Engineer: The target is a GH15-like domain-containing protein from Actinomycetes, possibly just one domain of it.

Target sequence: MSALPAEDPMDHDSIASQDKTHLQIRDLLAVATGALLYEQPSLGLFEDHRPQRDRPSGDAWNGLETMCHVSALLVAQNALDLSAADADQLLGAVDTALEQQRMTRTEDHTDSGVRTATWRDRTGVRLDVVIGVRVAVRAISMPFLPGSMQPLATTSPSSPISPLTPPPRPLH

Starting minibinder, 78 residues: SIKGFAEEFIKELEEASKESKSAFLEKEDKLEFYIYFFTNIKDEEDKKIIVDALREMLSKFNFSEKFRNYMLEYIKNN

Backbone model:
């Protein structure tokens, strides 16, 4: 039996929009930090330690440069003396929270007392968690087309795409 | 160890560089994340190992300009 790969935006000649991508990453961070705080409330609030930005993805879509959104680096307010078992429980909470996002843990290692884990989905979205003296979280999007957004649209995930603003045209 | 970690990461950078620009940029993202946590390391021997590894990475690979400057800033201050 042959199994076809799941939908890939690049394979279907489609590309993510900027507004939806930024919202997706913001929501992903909220899901991950929420799970961590629920499991270990002593972490305190997550604070922005490096601002979000867009960077080149290294790929193009129909000849157009695409970007990845790099989220803010969020760091928990309080340093905790977490055991290896505490770290396992925290990462397990993230596993559970990200299941509905269709993300799986693809990396998990410890070096010099710092544990690092990464979740990925099939589109290339990543979420990173580091557990050291403090806990930190960061997410990175799949490629999106910069400047793409719906006219008059809100940032709500349920806003429809306006038929009055056609998608960007391929250059050829 | 930090030295073993750095050696393995340099190998990962080499593999990513051969694969694609996007794969290399993903490793840049990860290195940025690691460098942030390395600013909290106080052991002078460990700091020297990190600085030496960053110098080796800079000699072998073409990082984006912003990220190259970030790495050089770490080296200068440590």
């Amino acid at each position: 039996m042959s199994a076809l790969p799941a939908e890939d935006p690049m394979d279907h000649d489609s590309i993510a929009s900027q507004d939806k991508t930024h919202l997706q990453i913001r929501d992903l961070l909220a899901v991950a930090t929420g799970a961590l705080l629920y499991e270990q409330p002593s972490l305190g609030l997550f604070e922005d330690h490096r601002p979000q930005r867009d960077r080149p993805s290294g790929d193009a879509w129909n000849g157009l440069e695409t970007m990845c959104h790099v989220s803010a680096l969020l760091v928990a307010q309080n340093a905790l003396d977490l055991s290896a078992a505490d770290a396992d429980q925290l990462l397990g909470a993230v596993d559970t929270a990200l299941e509905q996002q269709r993300m799986t843990r693809t990396e998990d290692h410890t070096d010099s007392g710092v544990r690092t884990a990464t979740w990925r989905d099939r589109t290339g979205v990543r979420l990173d968690v580091v557990i050291g003296v403090r806990v930190a979280v960061r997410a990175i999007s799949m490629p999106f087309l910069p400047g793409s957004m719906q006219p008059l649209a809100t940032t709500s995930p349920s806003s429809p795409i306006s038929p009055l603003t056609p998608p960007p045209r391929p250059l050829h | 160890s930090i030295k073993g970690f750095a050696e393995e990461f340099i190998k990962e950078l080499e593999e990513a560089s051969k694969e694609s620009k996007s794969a290399f940029l993903e490793k840049e993202d990860k290195l940025e994340f690691y460098i942030y946590f390395f600013t909290n390391i106080k052991d002078e021997e460990d700091k020297k190992i990190i600085v030496d590894a960053l110098r080796e990475m800079l000699s072998k690979f073409n990082f984006s300009e912003k990220f190259r400057n970030y790495m050089l800033e770490y080296i200068k201050n440590n």

What is the site like?

Analyst: It is mostly strands, with a hydrophobic patch including Leu73, Val75 and Val130, several arginines and flanking loops. The binder lies against it mainly through helix 2. All structures and binding outcomes here are computed, and none has been measured.

Engineer: The start is our first template, and any design that improves on the template replaces it. What do S1Y, F5L and Y36D do together?

Analyst: They are predicted to be harmful. Binder Tyr36 rests on target Leu73 and Val75; aspartate pairs with Arg50 but gives up Val75. Binder Tyr1 meets target Ser112 as Ile2 leaves it, and Leu5 still touches target Asp111. Charge beside a hydrophobic patch may cost something, but no mutation is isolated.

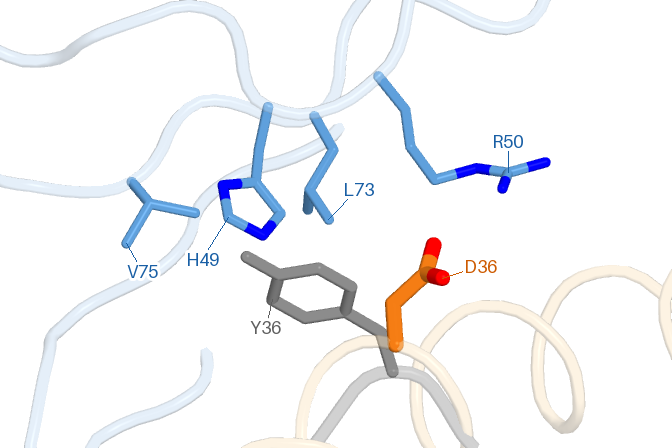
Y36D is shown with the old side chain gray, the new one orange, and target His49, Arg50, Leu73 and Val75 blue. Here and below, any dashes link polar atoms that lie close in one sampled model; the text goes by what most predictions agree on, which may be fewer bonds.

Engineer: What about L25K in helix 2?

Analyst: It is predicted to be harmless. Leucine grazes the target's Pro56 to Gly58 stretch and lysine lies closer against it, but without benefit, so the template stays.

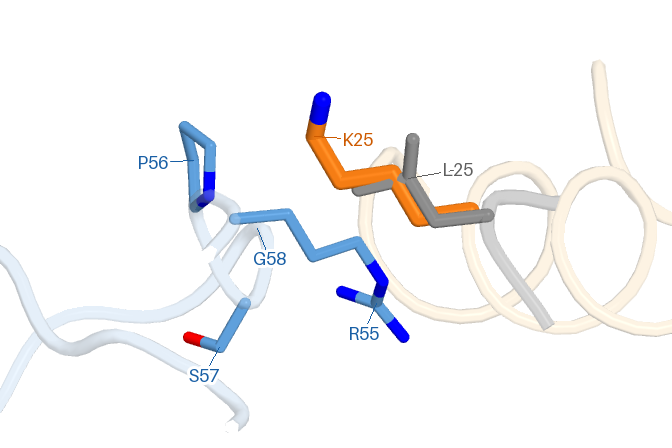
L25K is shown beside target Arg55, Pro56, Ser57 and Gly58.

Engineer: And S22A, L25N and D29S?

Analyst: That design scores far below the template. No reliable pose emerges, so its contacts are unknown. Binder Ser22 originally touches target Gly58, and Asp29 pairs with target Arg55 and Arg126. Removing that charge is a plausible cause, though three residues change.

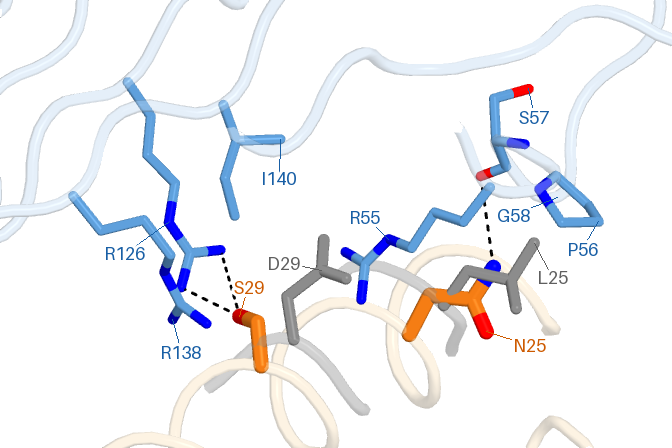
D29S and L25N are shown near target Arg55, Gly58, Arg126 and Arg138.

Engineer: How does K66Q fare in helix 4?

Analyst: The predicted effect is neutral. Lysine has no lasting target contact, and glutamine only brushes target Arg53.

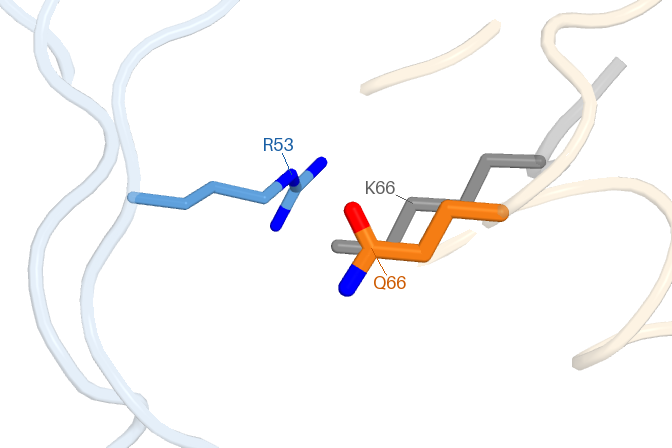
K66Q is shown with target Arg53.

Engineer: And K66Y?

Analyst: It is predicted to strengthen binding and enters the template. Tyrosine hydrogen-bonds to target Arg50 and Arg53 and leans on Arg53, though binder Ile2 loosens from target Ser112. An uncharged ring with a hydroxyl probably suits these arginines, which neither lysine nor glutamine engages well.

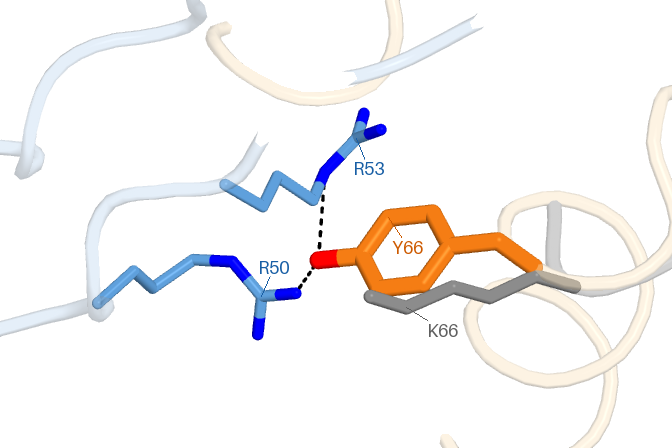
K66Y is shown with target Arg50 and Arg53.

Engineer: What happens with S22D?

Analyst: The modelled interaction gets much weaker. Serine in helix 2 sits against target Gly58, whereas aspartate hardly reaches it or Ser57. Binder Phe33 also loses target Val137. A charge may be poorly tolerated so near the loop's backbone.

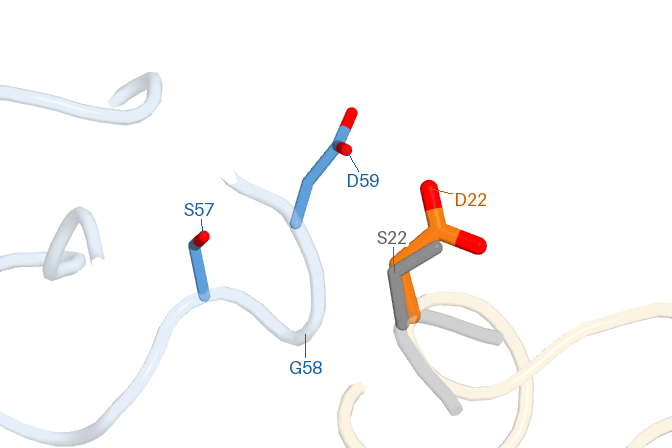
S22D is shown beside target Ser57, Gly58 and Asp59.

Engineer: What about D29W?

Analyst: The predicted effect is strongly negative. Tryptophan keeps the packing against target Arg55 and Ile140 and the backbone hydrogen bond to Arg138, but loses the salt bridges to Arg55 and Arg126. Binder Glu32 also loses its bridge to target Arg50. Bulk apparently cannot replace negative charge here.

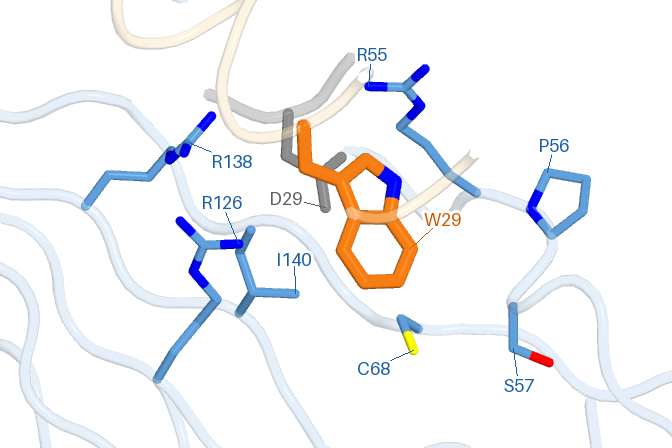
D29W is shown among target Arg55, Arg126, Arg138 and Ile140.

Engineer: And F33I, a turn further along?

Analyst: It scores above the template and is carried forward. Isoleucine keeps target Leu73, Asp128, Val130 and Arg138 while giving up Val129, Ala136 and Val137. Binder Lys30 gains a hydrogen bond to target Thr118 and a salt bridge with Asp128, so the smaller side chain may let its neighbour settle in.

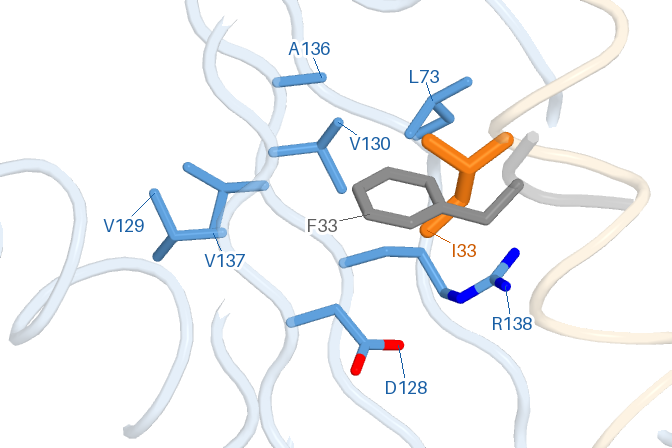
F33I is shown with target residues including Leu73, Asp128, Val130 and Arg138.

Engineer: How does I33L compare?

Analyst: It is predicted to weaken binding. Leucine loses target Leu73, binder Lys30 stops packing against target Asp128, and binder Tyr34 loses its hydrogen bond to target Thr116. With size unchanged, shape is the likely reason.

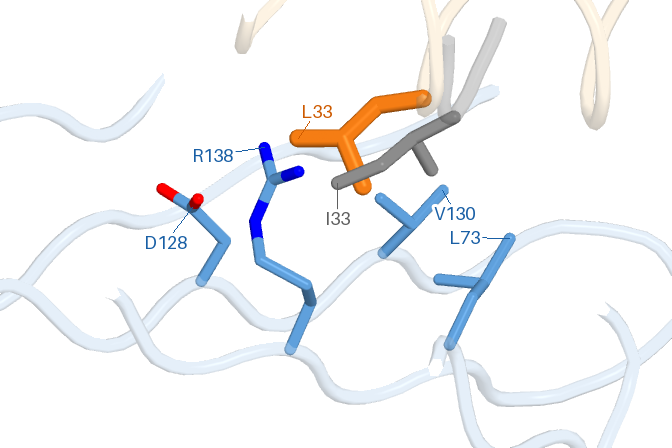
I33L is shown with target Leu73, Asp128, Val130 and Arg138.

Engineer: What does N40L do, later in helix 2?

Analyst: It scores about level with the template and is not kept. Both residues touch target Val133, and leucine's added contact with Arg134 brings no evident gain.

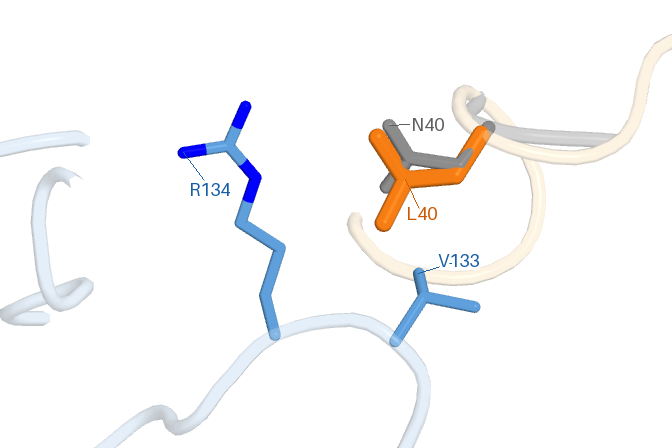
N40L is shown beside target Val133 and Arg134.

Engineer: And I2L in helix 1?

Analyst: The modelled interaction hardly changes. A glancing contact with target Ser112 becomes a backbone hydrogen bond, but the template keeps isoleucine.

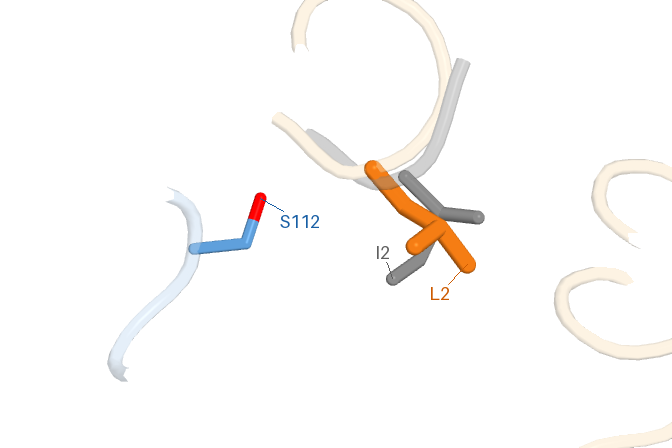
I2L is shown with target Ser112.

Engineer: What about F5N in the same helix?

Analyst: The predicted effect is negative. The ring's packing against target Asp111 gives way to a hydrogen bond with Ser112. Binder Ser1 loses its bond to that serine, and binder Lys30 its bond to target Thr118. New contacts around target His49 and Arg50 apparently do not compensate; the ring may help seat the binder.

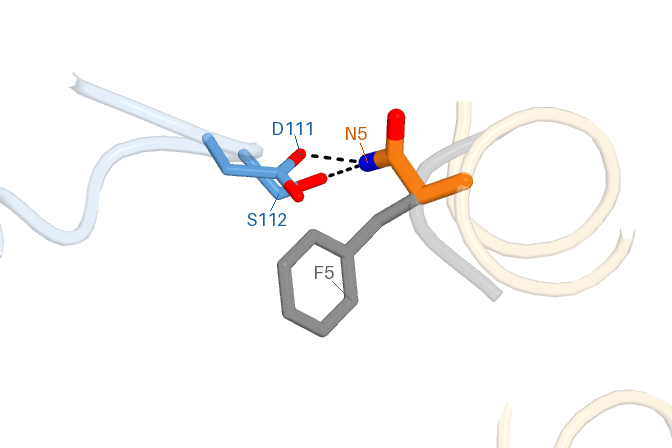
F5N is shown beside target Asp111 and Ser112.

Engineer: And I33V?

Analyst: It scores below the template. Valine holds target Leu73 and Val130 but loses Asp128 and Arg138, while binder Lys30 lets go of target Thr118 and Asp128. Valine branches like isoleucine but seems too short.

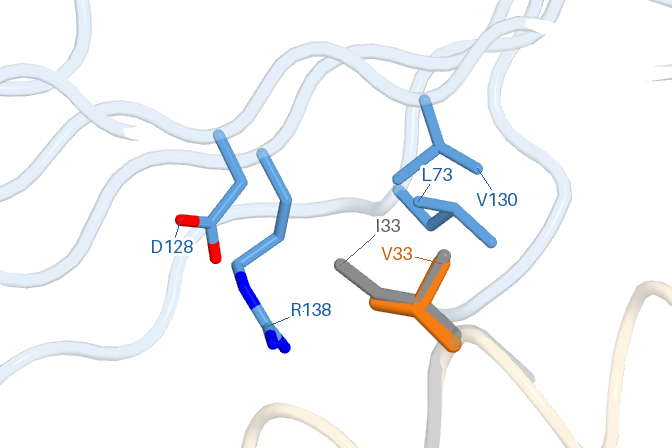
I33V is shown with target Leu73, Asp128, Val130 and Arg138.

Engineer: What comes of S22N, E26V and Y34F?

Analyst: The modelled interaction gets weaker. Binder Asn22 adds a hydrogen bond to the backbone of target Ser57. However, valine loses glutamate's salt bridges to target Arg120 and Arg126, and phenylalanine lacks the hydroxyl that bonds to Thr116. Binder Lys30 again loses target Thr118 and Asp128. The polar losses probably outweigh the gain, though their shares are unknown.

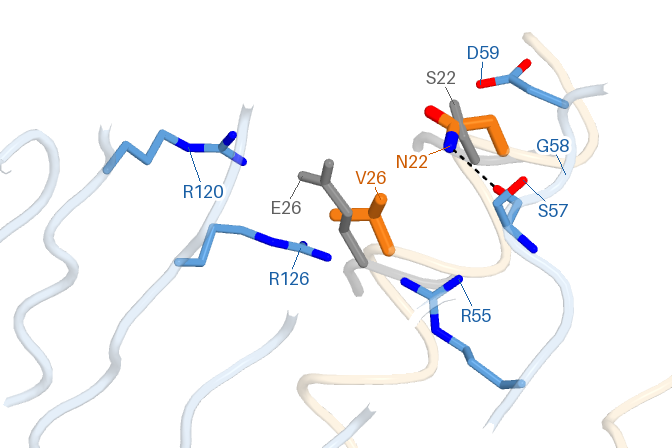
S22N and E26V are shown near target Ser57, Gly58, Arg120 and Arg126.

Engineer: How about E73Y in helix 4?

Analyst: It is predicted to be harmful. Neither residue holds a stable target contact. Binder Tyr34 loses its bond to target Thr116 while Tyr36 gains one to target His49, so the contacts offer no clear explanation.

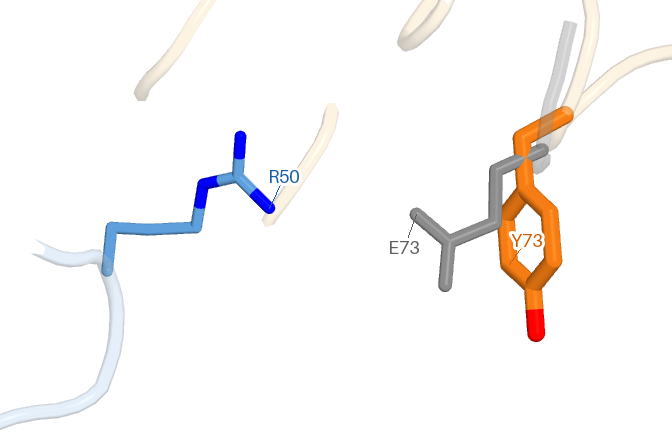
E73Y is shown with target Arg50.

Engineer: And E8R, E12K and N40L together?

Analyst: They are predicted to be helpful, and all enter the template. Neither helix 1 glutamate engages the target, but Arg8 forms a salt bridge with target Asp111 and Lys12 skims target His109. Leu40 stays on target Val133, and binder Phe5 gains target Ser112. Since N40L alone is neutral, the charge reversals probably contribute, though neither is isolated.

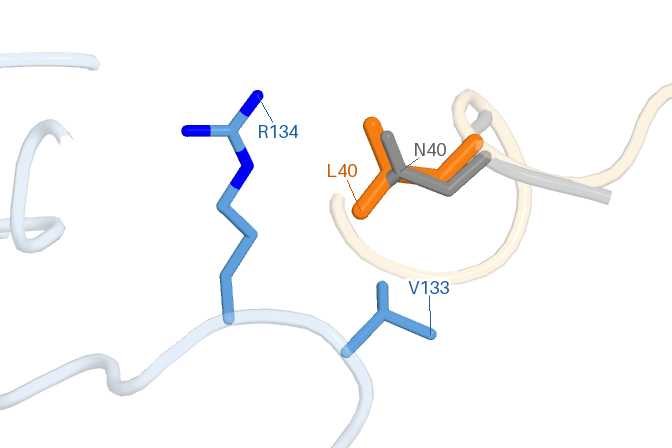
N40L is shown with target Val133 and Arg134.

Engineer: Which design is best overall?

Analyst: This last one, carrying E8R, E12K, F33I, N40L and K66Y. It scores far above the start, with a confidently predicted interface.

Final sequence: SIKGFAERFIKKLEEASKESKSAFLEKEDKLEIYIYFFTLIKDEEDKKIIVDALREMLSKFNFSEYFRNYMLEYIKNN

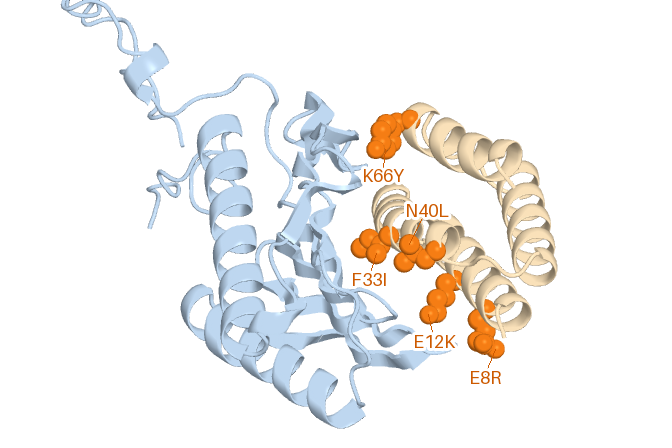
The final complex is shown with the target pale blue, the binder pale orange, and side chains that differ from the start as orange spheres.

Engineer: So what does this target want from a binder?

Analyst: The predictions favor a helix 2 with acidic residues at 26, 29 and 32 facing the target's arginines, and Lys30 reaching target Glu107 and Asp128. On the hydrophobic patch they prefer isoleucine at 33 over phenylalanine, leucine or valine, with binder Tyr36 and Phe37 alongside and Tyr34 bonding to target Thr116. At the edges, they favor Tyr66 against target Arg50 and Arg53, and Phe5, probably with Arg8, against target Asp111. Above all, they argue against losing the charge at binder position 29 or placing aspartate at 22.